Engineer: What is the target, and where does the binder sit?

Analyst: It is a CarD family transcriptional regulator from Neglectibacter timonensis, possibly just one domain. A nanobody sits against a mostly helical surface and an adjoining loop. All structures and binding effects here are computed, not measured.

Engineer: The target sequence is: MFQLGEHVMHPQQGVCKITDRITMDAREYYVLSPLSDHKLKLYIPILSSKKIGVRVLASEAELRSLYQEAEQADTPWIADRNARFRLYDESVQNGDLLEILKLSKMLHARRKEKLLTGRDKSFLDCVSRCTLSEFNFVCSGIS

The starting nanobody, numbered sequentially rather than by an antibody scheme, is: QVQLVESGGGLVQPGRSLRLSCAASGYTVSAVEMAWYRQAPGKQRELVASIKRDGSTNYADSVKGRFTISRDNGKNTVYLQMNSLKPEDTAVYYCNVPFSFYWGQGTQVTVSS

The predicted pose of the binder on its target:
Amino acid sequence: MFQLGEHVMHPQQGVCKITDRITMDAREYYVLSPLSDHKLKLYIPILSSKKIGVRVLASEAELRSLYQEAEQADTPWIADRNARFRLYDESVQNGDLLEILKLSKMLHARRKEKLLTGRDKSFLDCVSRCTLSEFNFVCSGIS
Amino acid sequence: QVQLVESGGGLVQPGRSLRLSCAASGYTVSAVEMAWYRQAPGKQRELVASIKRDGSTNYADSVKGRFTISRDNGKNTVYLQMNSLKPEDTAVYYCNVPFSFYWGQGTQVTVSS
Repeated sequence: MFQLGEHVMHPQQGVCKITDRITMDAREYYVLSPLSDHKLKLYIPILSSKKIGVRVLASEAELRSLYQEAEQADTPWIADRNARFRLYDESVQNGDLLEILKLSKMLHARRKEKLLTGRDKSFLDCVSRCTLSEFNFVCSGIS
Repeated sequence: QVQLVESGGGLVQPGRSLRLSCAASGYTVSAVEMAWYRQAPGKQRELVASIKRDGSTNYADSVKGRFTISRDNGKNTVYLQMNSLKPEDTAVYYCNVPFSFYWGQGTQVTVSS
């Protein structure tokens, strides 16, 4: 259970601060405020938060270790688009940062070949922004 | 479109110096962590030096005291000053924004007697 004032990772909005806990229609919600847009409020059902992909921030050591592991992994193009799109959805839903980073590496190589369009481009743009947000927040050296 | 272009490599004798440059576009170098990596033939790419958003730096033990990472925000450029070069420093050097997975062509540094 996350605490008020805690920072968490949202799979689409990046790093968020938990600003409130409320009850609507007999259900409890976290209220999240993305660091990228403090005017935006996200209402996340507490019981569904993990299923939605809300998670604790990784540590600096964990982020650097996972980046190194992903950089060393073989990430060949996955030609079957249904398989790719399923992996995109699963990686985000499970909060599998290593898989997200491996998919990002695969898609960056595809972008370099100027072959990245549609949902592949949208996925890469979203996860790149979110992972960079987490890295910058956790690893900035600013206290 | 992101581009990181490395330059300044060459063939030098042991004990000499080189200064590498990384010209960036698509990133503001002061707004992200920037890093230098190197890769020798048959080896995995390894971190050499990094500079965080707050300006603090980190170095691999093998280069500590000999190499200095710096940035010029006006030119949007990151540098690696390499002093007291050794044959073990021979590699292709790359600059990179960690977690971006963008890698350019790199610049070759060869230290040979």

The binder's Glu33 in CDR1 forms a salt bridge with target Arg64 and rests on Phe135. Does E33D impair binding?

Analyst: Yes, predicted binding is severely impaired, and no reliable pose emerges. Aspartate keeps the charge but is one carbon shorter, so it may struggle to reach the arginine.

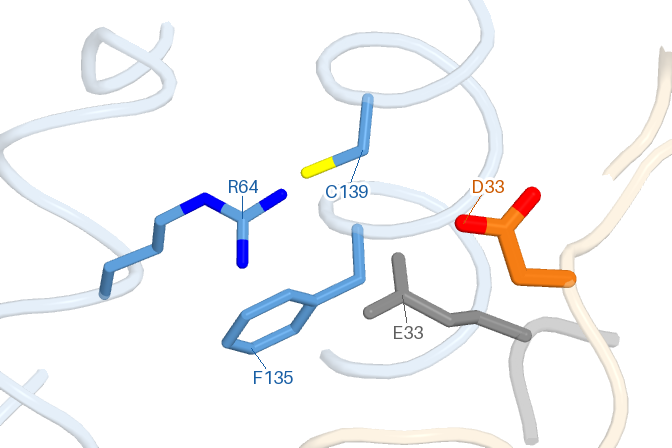
E33D beside target Arg64 and Phe135, with the old side chain gray, the new one orange and target residues blue. These views use one predicted model apiece and draw its polar contacts as dashes; the description keeps to bonds found in a majority of the models.

Engineer: In CDR3, Phe99 lies against target Leu63, Tyr67, Leu101 and Phe135. Would F99Y bind any differently?

Analyst: Yes, far more weakly in the prediction, with no dependable pose. This hydrophobic pocket probably has neither room nor a partner for the added hydroxyl.

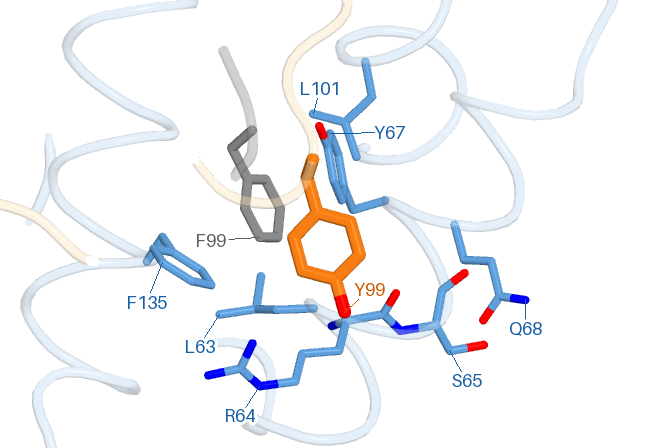
F99Y laid onto the earlier pose, near target Leu63, Tyr67, Leu101 and Phe135.

Engineer: Asp54 in CDR2 touches target Gly141. Does D54T, with F99L in that pocket, improve recognition?

Analyst: No, predicted recognition worsens and the pose is uncertain. Leucine may underfill the pocket, but this step cannot separate the edits.

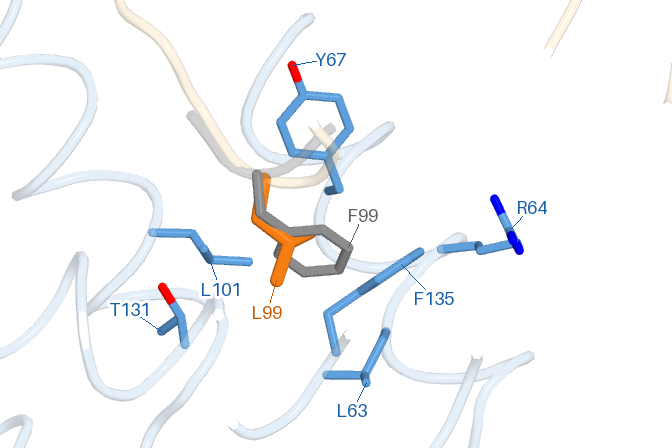
F99L among target Leu63, Tyr67, Leu101 and Phe135.

Engineer: Arg53 in CDR2 rests on target Ser140, and Ser100 in CDR3 makes a backbone hydrogen bond to target His108. Where does R53Q with S100T stand?

Analyst: Ahead in predicted binding, so it becomes the incumbent. Gln53 keeps Ser140, reaches Ile142 and hydrogen bonds to target Asn136. Thr100 trades the His108 bond for contact with target Leu132. Either the amide pairing or the extra methyl could explain the gain.

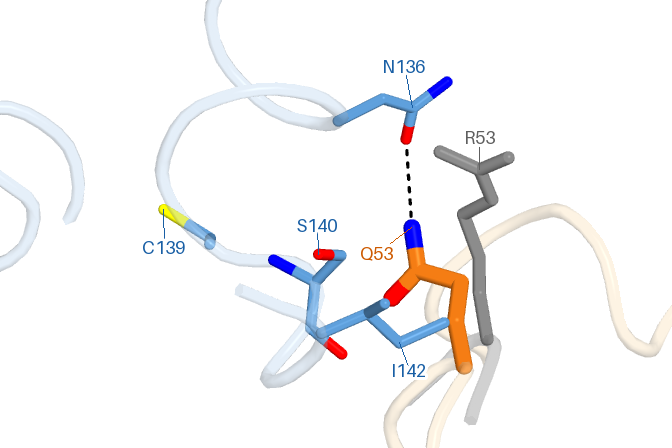
R53Q near target Asn136, Ser140 and Ile142.

Engineer: Glu33 pairs with target Arg64, and Asn96 in CDR3 hydrogen bonds to target Tyr67. Do E33P and N96Q make a stronger partner?

Analyst: No, a weaker one is predicted. The pose shifts: Pro33 meets target Asn136 and Ile142, while Gln96 still bonds to Tyr67. The Arg64 salt bridge goes, as does another between binder Lys52 and target Glu60. New contacts elsewhere apparently fail to compensate.

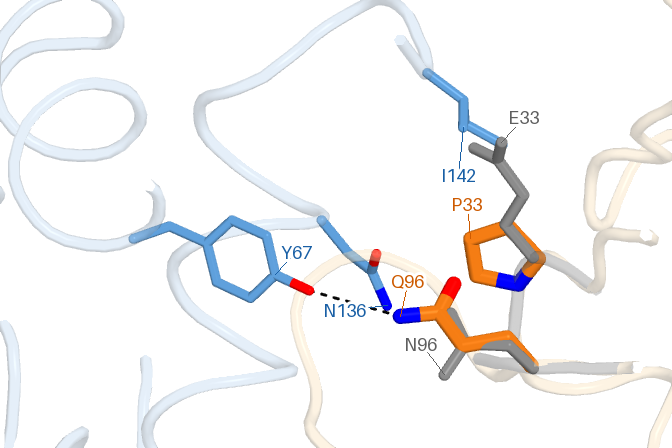
E33P and N96Q near target Tyr67, Asn136 and Ile142, with the old binder laid onto the new pose.

Engineer: Val32 in CDR1 grazes target Asn136, and Pro98 in CDR3 sits on target Phe135. Is V32D with P98L predicted to bind more strongly?

Analyst: No, it appears much weaker and has no convincing pose. A charge at the interface edge or an awkwardly branched leucine could be responsible.

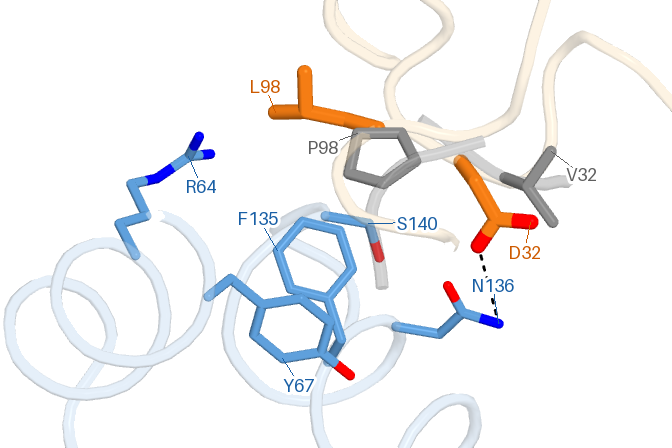
V32D and P98L near target Tyr67, Phe135 and Asn136.

Engineer: Does P98A alone, at that Phe135 contact, impair binding?

Analyst: No, it greatly improves predicted binding and gives the new incumbent. Ala98 still touches Phe135, while binder Asn96 and Trp103 lose hydrogen bonds to target Tyr67 and Lys112. The contacts do not explain the gain; perhaps removing proline's constraint lets CDR3 settle better.

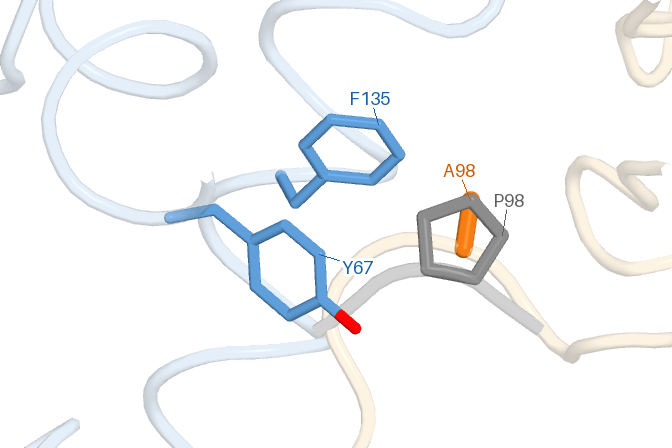
P98A beside target Tyr67 and Phe135.

Engineer: Phe99's pocket now includes target Thr131. Nearby, binder Phe101 lies against target Tyr67, Leu101, Ser104, Lys105 and His108. Would F99Y with F101I bind differently?

Analyst: Yes, far more weakly by prediction, without a trustworthy pose. Isoleucine may cover less of that surface, but F99Y was already damaging alone, so this says little about position 101.

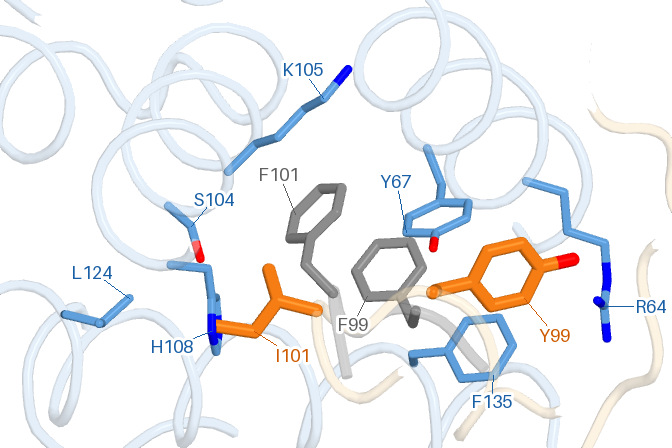
F99Y and F101I laid onto the earlier pose, near target Tyr67, Ser104, Lys105, His108 and Phe135.

Engineer: Does F99W, in the same pocket, improve recognition?

Analyst: No, computed recognition falls sharply, and the pose is unresolved. The double ring is probably too large for a space that suits phenylalanine.

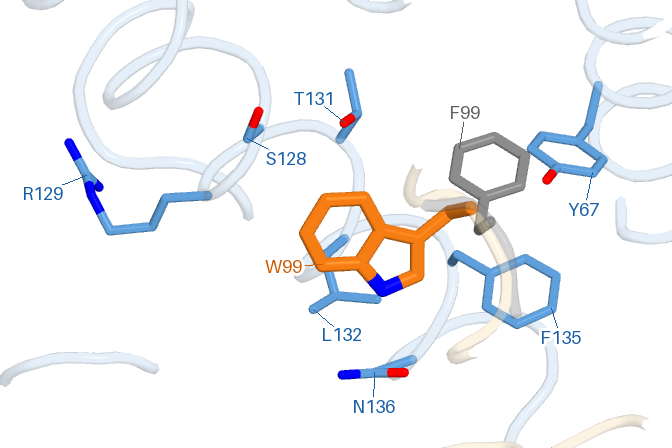
F99W laid onto the earlier pose, near target Tyr67, Thr131, Leu132 and Phe135.

Engineer: Ala98 touches target Phe135. Where does A98F stand against the incumbent?

Analyst: Behind it in the prediction. Phe98 adds target Tyr67, and binder Arg45 regains a salt bridge with target Glu71, but binder Lys52 loses a hydrogen bond to the backbone of target Cys139. A bulky, rigid ring may nudge its neighbours out of place.

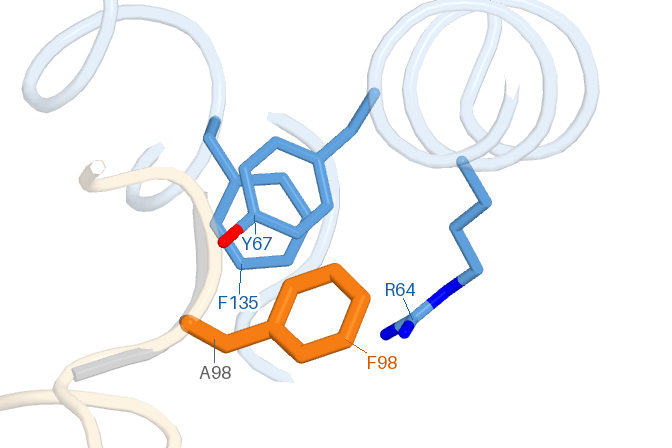
A98F near target Arg64, Tyr67 and Phe135.

Engineer: Asp54 now touches target Gly141 and Ile142. Does D54I make a stronger partner?

Analyst: No, about an equivalent one is predicted, so the incumbent stays. Ile54 touches only Gly141. Swapping an acid for a hydrocarbon matters little, suggesting this loop contact is peripheral.

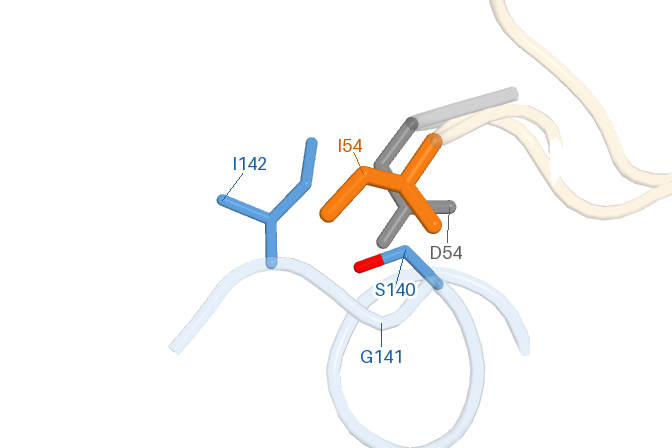
D54I beside target Ser140, Gly141 and Ile142.

Engineer: Val32 skims target Asn136, while Gln53 hydrogen bonds to it and rests on Ser140. Is V32T with Q53L predicted to bind more strongly?

Analyst: No, it appears weaker. Thr32 gains a hydrogen bond to Asn136, while Leu53 keeps only Ser140. Glutamine may be the better placed partner for Asn136, though neither edit is isolated.

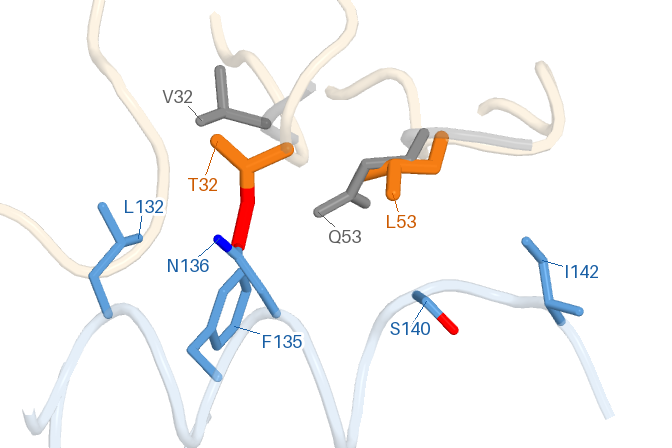
V32T and Q53L near target Asn136 and Ser140.

Engineer: Ala98 sits on target Phe135. Thr100 touches target Leu132 and now makes a backbone hydrogen bond to Tyr67. Do A98M and T100L impair binding?

Analyst: No, predicted binding improves, and both carry forward. Met98 spans Tyr67 and Phe135, while Leu100 keeps threonine's contacts and adds target Ser128. Binder Arg45 and Trp103 bond to target Glu71, and Asn96 to Tyr67. Flexible methionine may fit where phenylalanine crowds, and leucine offers more nonpolar surface, but the credit belongs to the pair.

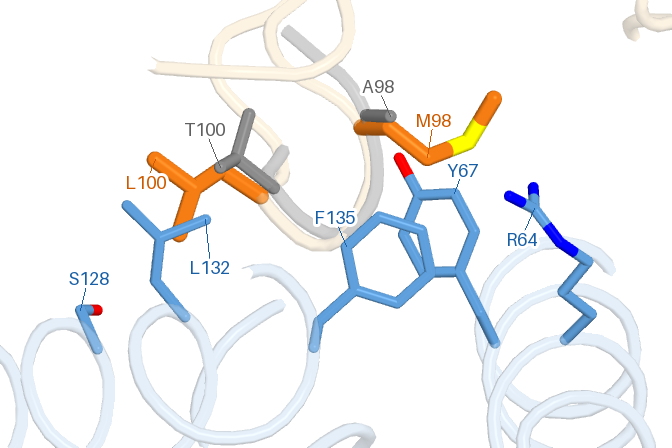
A98M and T100L near target Tyr67, Ser128, Leu132 and Phe135.

Engineer: Ala31 in CDR1 just brushes target Asn136, and Leu100 covers target Ser128 and Leu132. Would A31G with L100H bind differently?

Analyst: Yes, it is expected to bind far more weakly. Gly31 remains marginal. His100 keeps the backbone bond to target Tyr67 but loses both packing contacts, and binder Asn96 loses its own bond to Tyr67. Polar histidine probably suits this patch poorly, though glycine could also loosen CDR1.

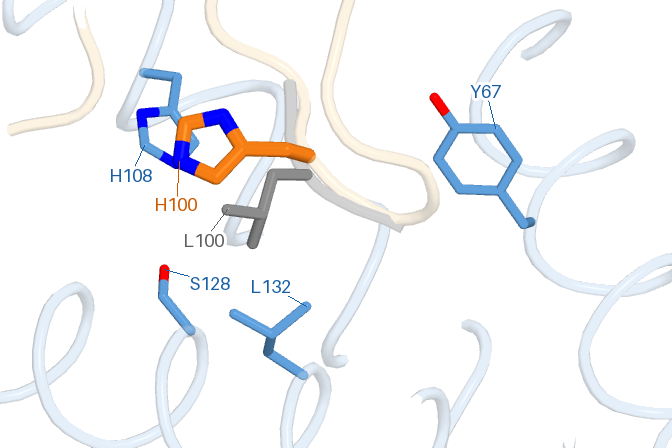
L100H near target Tyr67, Ser128 and Leu132.

Engineer: Tyr27 in CDR1 leans on target Leu132, and Phe99 fills its pocket. Does Y27F with F99V improve recognition?

Analyst: No, modelled recognition is much worse. Phe27 makes no consistent contact. Val99 touches target Tyr67, Leu132 and Phe135 but loses Leu63, Leu101 and Thr131. Valine is probably too short to reach the pocket's depth, although Y27F may contribute.

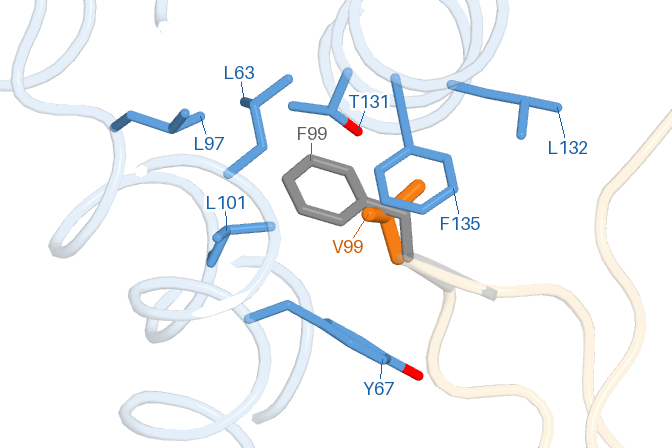
F99V among target Leu63, Tyr67, Leu101, Leu132 and Phe135.

Engineer: Which design is best overall?

Analyst: The one carrying R53Q, P98M and S100L relative to the start. Its predicted binding is far better, and its modelled interface is confident. Its sequence is: QVQLVESGGGLVQPGRSLRLSCAASGYTVSAVEMAWYRQAPGKQRELVASIKQDGSTNYADSVKGRFTISRDNGKNTVYLQMNSLKPEDTAVYYCNVMFLFYWGQGTQVTVSS

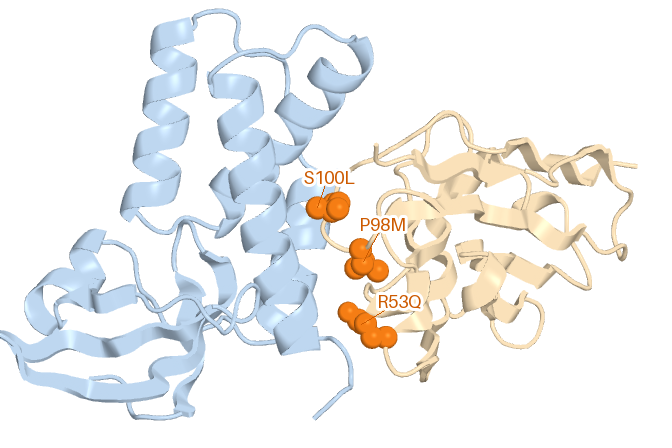
The final complex, with the target pale blue, the binder pale orange and side chains differing from the start as orange spheres.

Engineer: What does this target want from a binder?

Analyst: The predictions favor a hydrophobic CDR3 centred on Phe99, in the pocket formed by target Leu63, Tyr67, Leu101, Thr131 and Phe135. Every variant replacing it fell behind, whether larger, smaller or more polar. Beside it, they favor alanine at 98 over proline or phenylalanine, and better still methionine there paired with Leu100 against target Leu132. Binder Phe101 covers the surface running to target His108.

Around that core, they favor full-length Glu33 facing target Arg64 and Gln53 facing Asn136, with binder Arg45 and Lys52 pairing with target Glu71 and Glu60. Position 54 appears tolerant. They argue against shortening Glu33, putting a rigid ring at 98 and, less certainly, placing histidine at 100.